The target was molybdenum cofactor biosynthesis protein MoaE.

Target sequence: MICEIVREAIDVRAIEASVLAPSCGGIVSFCGVVRERADDGREVEGLYYEAHEGMARASFMAIAEEVRATMPEVRLAIVHRVGALSIGEVAVAVVAAAPHRAEAFAAARFAIDALKERSPIWKQERYCDGERVWVENRCSGERQ

Starting nanobody binder, numbered sequentially along the chain: EVQLVESGGGLVQAGGSLRLSCVASGIKRDLLYMAWYRQPPGNERDWVATIFDGLTIYADSVKGRFTVSRDNAKNTLYLQMNSLEPEDTATYYCWDLLINIWGQGTLVTVSS

Here is the predicted structure of the unmutated complex.
């Protein structure tokens, strides 16, 4: 189980290698990637992430324990990058490995949904016109 | 203002069937991570079943007799209970695992 806040680029392949075990027949990786437009259509040059790092890591550990309680054979990693990110960079990686694909998919999906709902992580949208606006990392009342 | 409301409980004879419903209001996402618990009179809440995305998982005591399903268009979770036994007597609660919200419960009484 890996639960980290990092400032450097996320090495997704390294995380996958660390999560796999001989018992695992399926691995699912979700990557949240910085895209060129905000949800409202405005062009962004990048994002800036902040976190209450201690509380964020604790929330990742709680999420991982909930997955383990439901599916004890799942191996899970949750890694979120903080600081300034450019378009195309990975902001968050969730990697789940399991004996079979159904559990790996379910674990990865729950982990990202719960992280977005619960974790004290904030993003600042940095628009091409120079404006910078803090937004919440979750969408209240919308499908996630 | 998210609420879960259970219904469908009542008095039933052993061997009978009931279907419980849990209607979610104020939720605009699919009900991906839901559970049923029950509290027998004078006892702690016991886990019954969980939907966890595409997986359904049951306690050994209900496996083969109870079925959980959901209708996301109606924001409703169901518990179909067959071959009921007096030991199934309890208040049944639904629970949204993602946001940690419980319903108020619906009483099921199974008579001999």
């Amino acid at each position: 189980m890996i639960c980290e806040i990092v400032r450097e680029a996320i090495d997704v392949r390294a995380i996958e290698a660390s999560v796999l075990a001989p018992s695992c027949g399926g691995i699912v990786s979700f990557c949240g990637v910085v895209r060129e437009r905000a949800d409202d259509g405005r062009e962004v040059e990048g994002l800036y992430y902040e976190a209450h790092e201690g509380m964020a890591r604790a929330s990742f550990m709680a999420i991982a324990e909930e997955v383990r309680a439901t599916m004890p054979e799942v191996r899970l990693a949750i890694v979120h990058r903080v600081g300034a990110l450019s378009i195309g960079e990975v902001a968050v990686a969730v990697v789940a490995a399991a004996p079979h694909r159904a559990e790996a998919f379910a674990a990865a999906r729950f982990a990202i949904d719960a992280l977005k709902e619960r974790s004290p992580i904030w993003k600042q949208e940095r628009y091409c016109d120079g404006e910078r606006v803090w937004v919440e990392n979750r969408c209240s009342g919308e499908r996630q | 203002e998210v609420q879960l409301v259970e219904s469908g409980g009542g008095l039933v004879q052993a061997g009978g069937s009931l279907r419980l419903s849990c209607v979610a209001s104020g939720i605009k996402r699919d009900l991906l991570y839901m559970a049923w618990y029950r509290q027998p009179p004078g006892n702690e809440r016991d886990w019954v079943a969980t939907i966890f995305d595409g997986l359904t998982i049951y306690a050994d005591s209900v496996k083969g007799r109870f079925t959980v399903s959901r209708d996301n268009a109606k924001n409703t979770l169901y518990l179909q209970m067959n071959s009921l036994e007096p030991e199934d007597t309890a208040t049944y609660y639904c629970w949204d695992l993602l946001i940690n919200i419980w319903g108020q419960g619906t009483l099921v009484t199974v008579s001999s």

Every structure and every effect on binding described here was computed by a predictive model, and none was measured.

## Mutant 1: L32Y

The first swap put tyrosine in place of the binder's Leu32, a CDR1 residue that rested against the target's Arg109. It was predicted to weaken binding, and the starting design remained the current lead. Tyr32 only grazed Arg109, although the binder's Ile57 picked up a contact with target Met71. Leucine's shape probably matched the aliphatic stem of the arginine better than a broad, flat ring did.

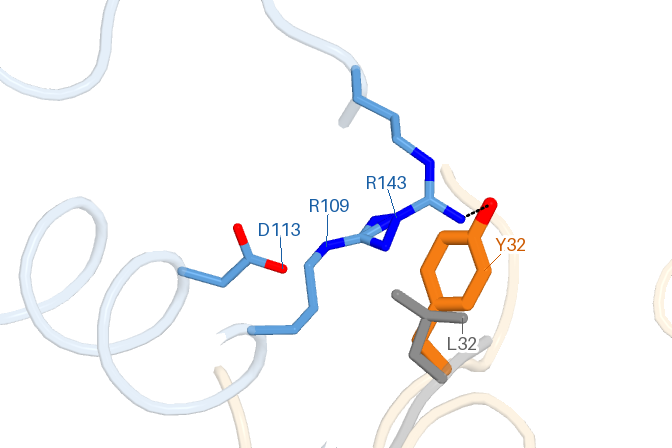
L32Y beside target Arg109, Asp113 and Arg143, with the old side chain in gray, the new one in orange and target residues in blue. Dashes in these pictures mark polar contacts in a single prediction; the description keeps to bonds found in a majority of the models.

## Mutant 2: L97I

In CDR3, the binder's Leu97, whose backbone hydrogen-bonded to target Arg118, became isoleucine. Predicted affinity rose, and this mutant became the current lead. Ile97 made the same hydrogen bond, so the contacts did not explain the gain. A side chain that branches next to the backbone may have helped hold the loop in a suitable conformation.

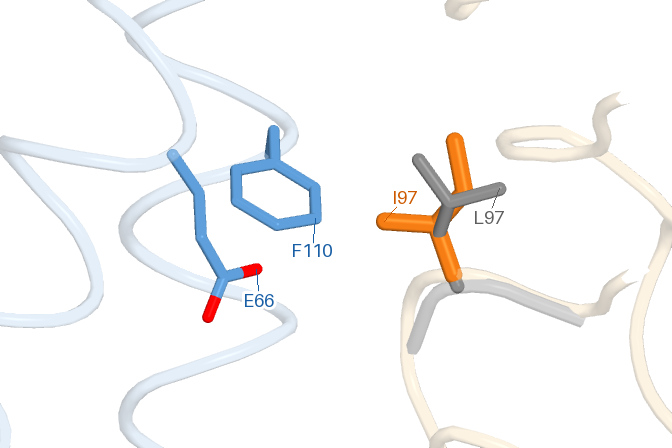
L97I, shown with target Glu66 and Phe110.

## Mutant 3: F52Y

The binder's Phe52, in CDR2, lay among target Thr70, Met71, Ala106 and Phe110, and this swap added a hydroxyl to its ring. The change was predicted to impair binding severely and was dropped. The model could no longer place the nanobody with confidence. In such a largely nonpolar hollow, the hydroxyl may have lacked both room and a partner to replace the water it would shed.

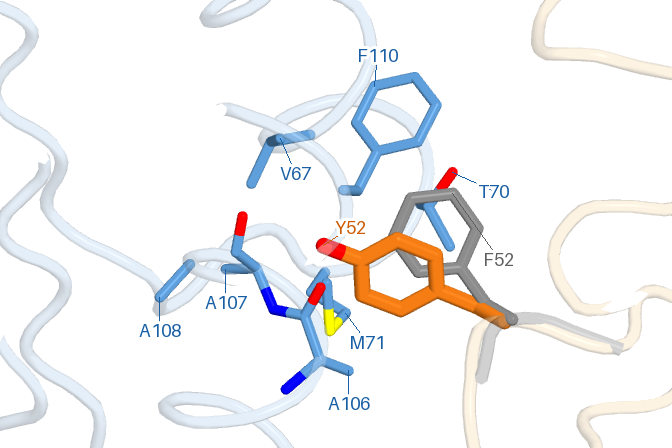
F52Y laid onto the current lead's pose, among target residues including Thr70, Met71, Ala106 and Phe110.

## Mutant 4: K28N/R29K/I99N

Three binder residues changed together. Lys28 and Arg29 in CDR1 had brushed target Gly141 and Glu142, respectively, while Ile99 in CDR3 had leaned on target Glu117. By the model, the mutant was much less likely to bind, and it was set aside.

Neither new CDR1 residue held a lasting contact, and Asn99 scarcely reached Glu117, though the binder's Leu98 now met that residue. Losing isoleucine's nonpolar cover over the glutamate stem was a plausible cause, but this mutant could not separate the three swaps.

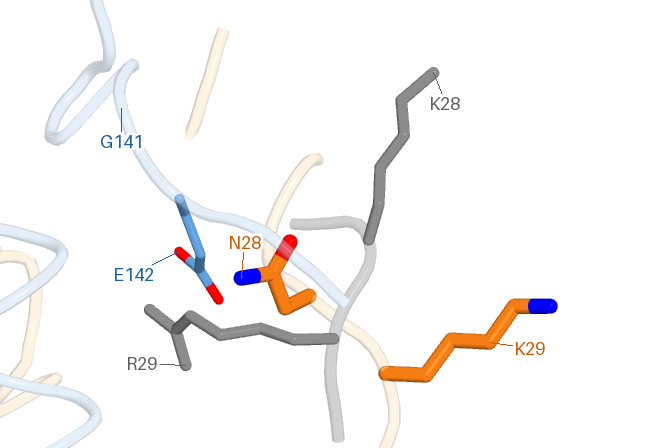
The R29K and K28N swaps near target Gly141 and Glu142.

## Mutant 5: L98Y

Tyrosine replaced the binder's Leu98, which sat against target Phe110, Asp113 and Ala114 and hydrogen-bonded through its backbone to Arg118. Predicted affinity fell steeply, so leucine stayed. No reliable binding arrangement emerged. The longer, rigid ring probably could not fit against this target helix without displacing the CDR3 backbone.

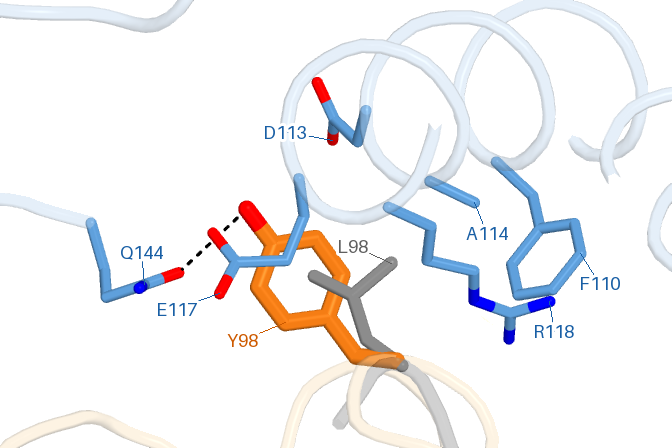
L98Y with target Phe110, Asp113, Ala114, Glu117, Arg118 and Gln144.

## Mutant 6: D53T/L55M/L98I

This mutant altered two binder loops. In CDR2, Asp53 had touched target Ala106 and formed a salt bridge with Arg109, and Leu55 had covered target Met71, Ala102, Glu103 and Ala106. In CDR3, Leu98 had met target Phe110, Asp113, Ala114 and Arg118. The combination was expected to hurt badly and was not kept.

The model found no convincing placement for the binder. Threonine could not supply the charge for the salt bridge, and the other swaps reshaped nonpolar contacts, so any of the three could have contributed.

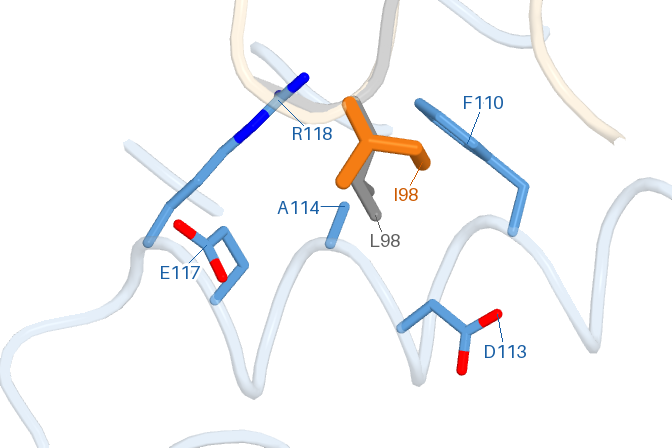
L98I superimposed on the current lead's pose, with target Phe110, Asp113, Ala114, Glu117 and Arg118.

## Mutant 7: F52M

Methionine was tried in place of the binder's Phe52, the ring that contacted target Thr70, Met71, Ala106 and Phe110. Predicted affinity was essentially unchanged, and the current lead kept phenylalanine. Met52 reached Thr70, Met71 and Phe110 but not Ala106, and the binder's Leu98 gained a contact with target Glu117. An aromatic ring thus appeared dispensable, provided that a flexible nonpolar chain could fill much of the same space.

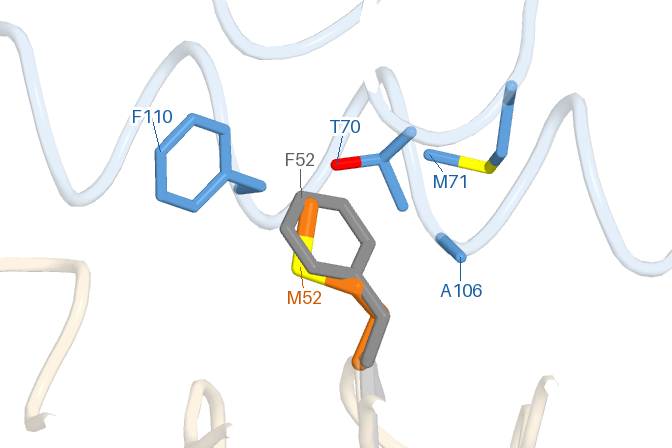
F52M among target Thr70, Met71, Ala106 and Phe110.

## Mutant 8: F52G

A swap to glycine removed the binder's Phe52 side chain from its place between target Thr70, Met71, Ala106 and Phe110. This was predicted to weaken binding greatly, and the current lead stood. The nanobody's position became uncertain. Glycine presumably left the hollow empty, and it may also have loosened CDR2.

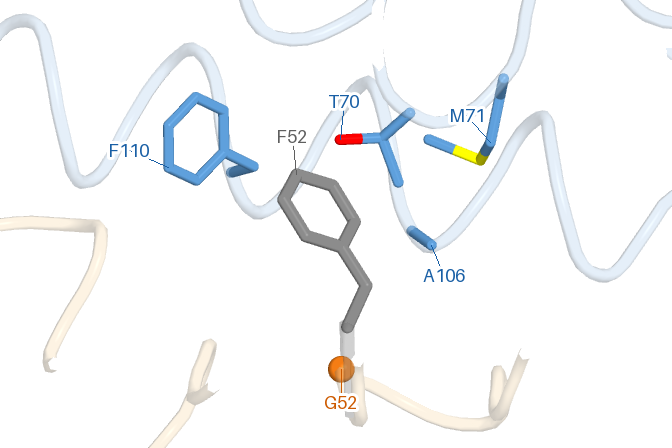
F52G laid onto the current lead's pose, with target Thr70, Met71, Ala106 and Phe110.

## Mutant 9: Y33W

The binder's Tyr33, in CDR1, was exchanged for tryptophan. It had pressed against target Phe110 and Asp113 while hydrogen-bonding to Asp113 and to the backbone of Phe110. The model judged the mutant far less likely to bind, and it was discarded. No dependable complex was predicted. Tryptophan is bulkier and carries its hydrogen-bond donor in a different place, so it probably could not reproduce tyrosine's combination of close fit and polar bonding.

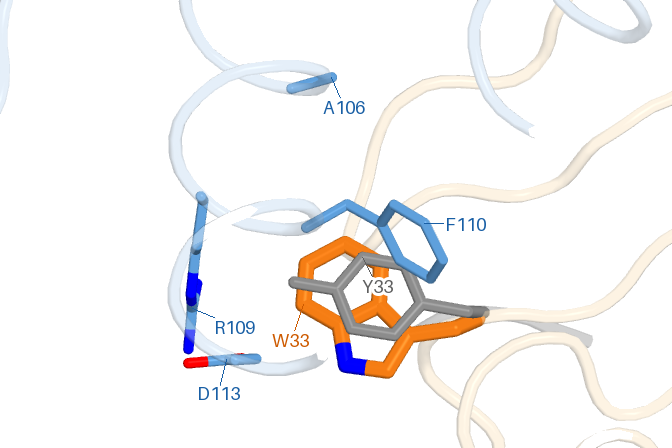
Y33W beside target Ala106, Arg109, Phe110 and Asp113.

## Mutant 10: N100R

Arginine replaced the binder's Asn100, a CDR3 residue with no persistent target contact. The swap was predicted to strengthen binding and joined L97I in the current lead.

Arg100 formed a salt bridge with target Glu66, although it also approached the positive charge of target Arg118. Elsewhere, binder Ile57 met target Thr70, and binder Leu98 met target Glu117. The long side chain seemed to recruit an acidic partner that asparagine had left unused, with a benefit that outweighed any repulsion.

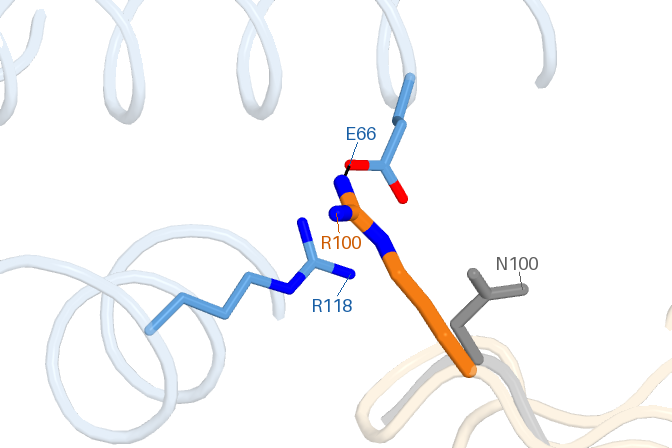
N100R with target Glu66 and Arg118.

## Mutant 11: K28N

The binder's Lys28, which had no regular partner on the target in the current lead, was changed to asparagine alone. The swap was expected neither to help nor to hurt, and it was not adopted. Asn28 made only a glancing contact with target Arg143. This hinted that the loss in mutant 4 had come from R29K, I99N or both, although the background had since changed.

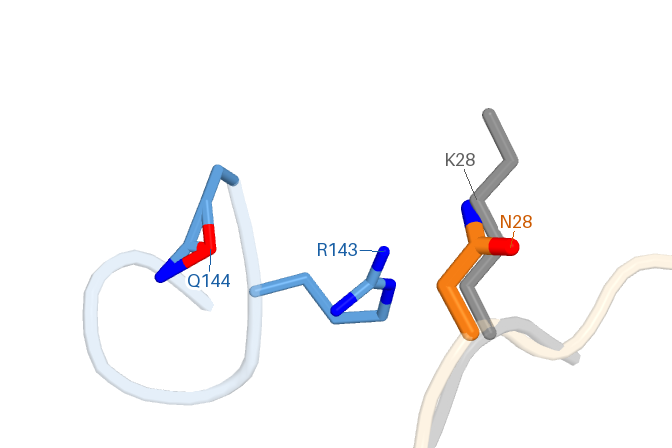
K28N near target Arg143 and Gln144.

## Mutant 12: Y33R/F52E/I57L

Charged residues replaced two binder aromatics: Tyr33, which had bonded to target Phe110 and Asp113, and Phe52, which had nestled among target Thr70, Met71, Ala106 and Phe110. The binder's Ile57, next to target Thr70, also became leucine. Predicted affinity fell sharply, and none of the swaps was retained.

The model could not settle on a bound arrangement. Burying charges around the target's Phe110 would probably be costly, even with Asp113 nearby as a possible partner for arginine, but each swap's share was unresolved.

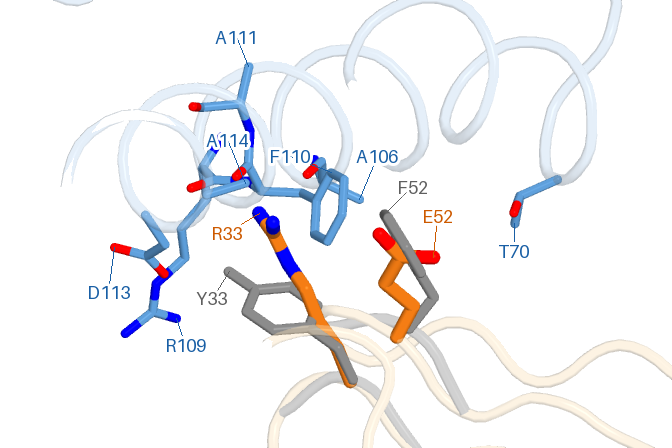
F52E and Y33R overlaid on the current lead's pose, with target residues including Thr70, Ala106, Arg109, Phe110 and Asp113.

## Mutant 13: F52L

Leucine took the place of the binder's Phe52 against target Thr70, Met71, Ala106 and Phe110. The swap was predicted to impair binding and was left behind.

Leu52 touched only Met71. Nearby, binder Leu32 lost target Arg109, binder Tyr33 lost its hydrogen bond to the Phe110 backbone, and binder Asp53 shifted its close contact from Ala106 to Arg109. Nonpolar character alone seemed insufficient here, since the short, forked leucine apparently lacked the reach of phenylalanine or methionine.

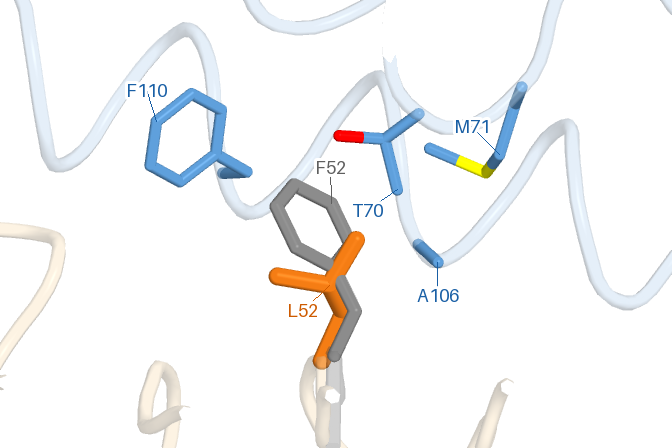
F52L amid target Thr70, Met71, Ala106 and Phe110.

## Mutant 14: L32I

The binder's Leu32, lying along target Arg109, was swapped for its isomer isoleucine. By the model, this made binding less likely, so leucine was kept. Ile32 still lay against Arg109, and the contacts offered no clear explanation. Together with L32Y, the result suggested a preference for leucine's particular shape.

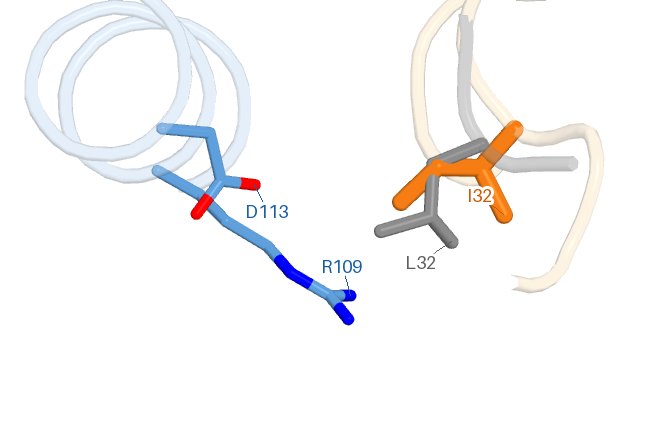
L32I next to target Arg109 and Asp113.

## Mutant 15: L55A/L98Y/R100L

Three contacting binder residues were replaced at once. Leu55 had touched target Met71, Glu103 and Ala106, and Leu98 had lain on target Asp113, Ala114 and Glu117 with a backbone hydrogen bond to Arg118. Arg100 had paired with target Glu66, close to Arg118. The set was predicted to weaken binding drastically, leaving the current lead unchanged.

No trustworthy placement resulted. L98Y had been very unfavorable alone and might have sufficed, while trimming residue 55 and removing the salt bridge could have added to the loss.

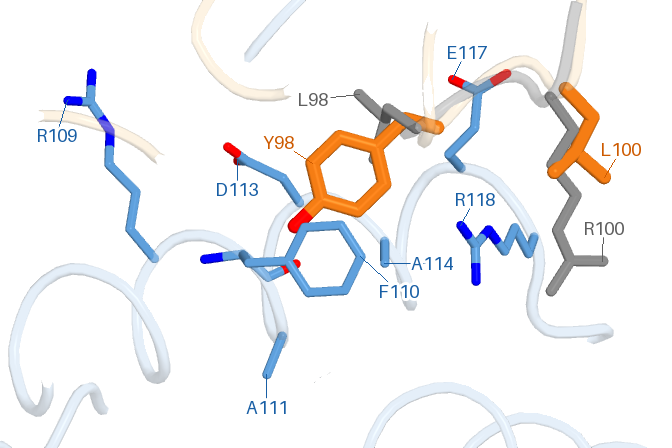
L98Y and R100L laid onto the current lead's pose, with target residues including Phe110, Asp113, Ala114, Glu117 and Arg118.

## Mutant 16: F52M/G54E/L55V

All three swaps fell in the binder's CDR2. Phe52 had contacted target Thr70, Met71, Ala106 and Phe110, Gly54 had lacked a stable contact, and Leu55 had met target Met71, Glu103 and Ala106. Together they were predicted to improve binding, and all three entered the current lead.

Met52 held Thr70, Met71 and Phe110, while Val55 touched Met71, Ala102 and Glu103. Glu54 found no consistent partner, and binder Tyr33 lost its hydrogen bond to the Phe110 backbone. Because F52M alone had been neutral in an earlier background, the gain may have come from G54E, L55V or the way the three fitted together. The contacts did not decide among these possibilities.

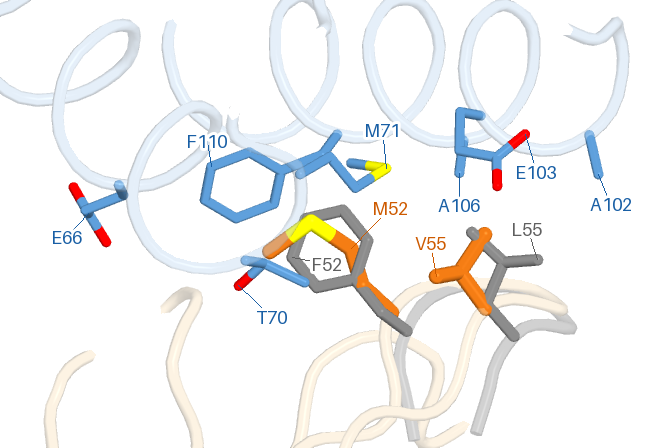
F52M and L55V with target residues including Thr70, Met71, Ala102, Glu103, Ala106 and Phe110.

## Mutant 17: K28N

Asparagine again replaced the binder's Lys28, which still made no sustained contact with the target. Predicted affinity stayed about level, and lysine was retained. Asn28 now rested on target Gly141, but a contact so near the end of the target chain, where it may be mobile, probably added little.

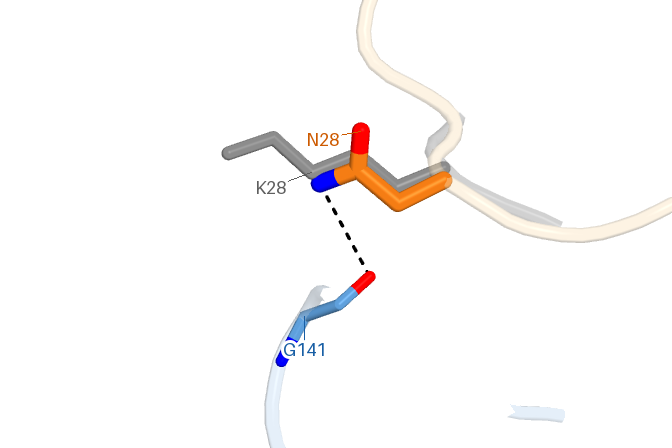
K28N beside target Gly141.

## The final design

The best design was mutant 16, which carried F52M/G54E/L55V/L97I/N100R relative to the start. By the model, it was far more likely to bind than the starting nanobody, and its interface was predicted with confidence.

Final sequence: EVQLVESGGGLVQAGGSLRLSCVASGIKRDLLYMAWYRQPPGNERDWVATIMDEVTIYADSVKGRFTVSRDNAKNTLYLQMNSLEPEDTATYYCWDILIRIWGQGTLVTVSS

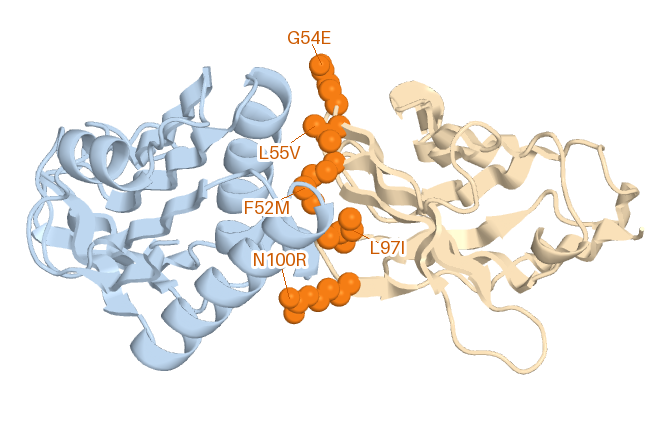
The whole final complex, with the target in pale blue, the binder in pale orange and the side chains that differ from the start as orange spheres.

## What the predictions favored

The predictions favored a closely fitted, largely nonpolar center around the target's Phe110 and Met71. Binder position 52 needed a nonpolar side chain with reach, either phenylalanine or methionine. Beside it, binder Val55 covered target Met71, Ala102 and Glu103, and binder Ile57 met target Thr70. In the final design, binder Tyr33 lay against target Phe110 and Asp113 and hydrogen-bonded to Asp113 and the backbone of Arg109.

In CDR3, the model favored the aliphatic run of Ile97, Leu98 and Ile99 along the target helix from Phe110 to Glu117, with the backbones of residues 97 and 98 bonded to target Arg118. Complementary charges flanked this center. Binder Asp53 paired with target Arg109, which also supported binder Leu32, and binder Arg100 paired with target Glu66. Of these salt bridges, only the latter was tested by a single swap.

The changes to avoid, by these predictions, were larger rings at binder positions 33 and 98, tyrosine or isoleucine at 32, and tyrosine, glycine or leucine at 52. Charges at 33 and 52 and asparagine at 99 were also suspect, though each was tried only alongside other swaps.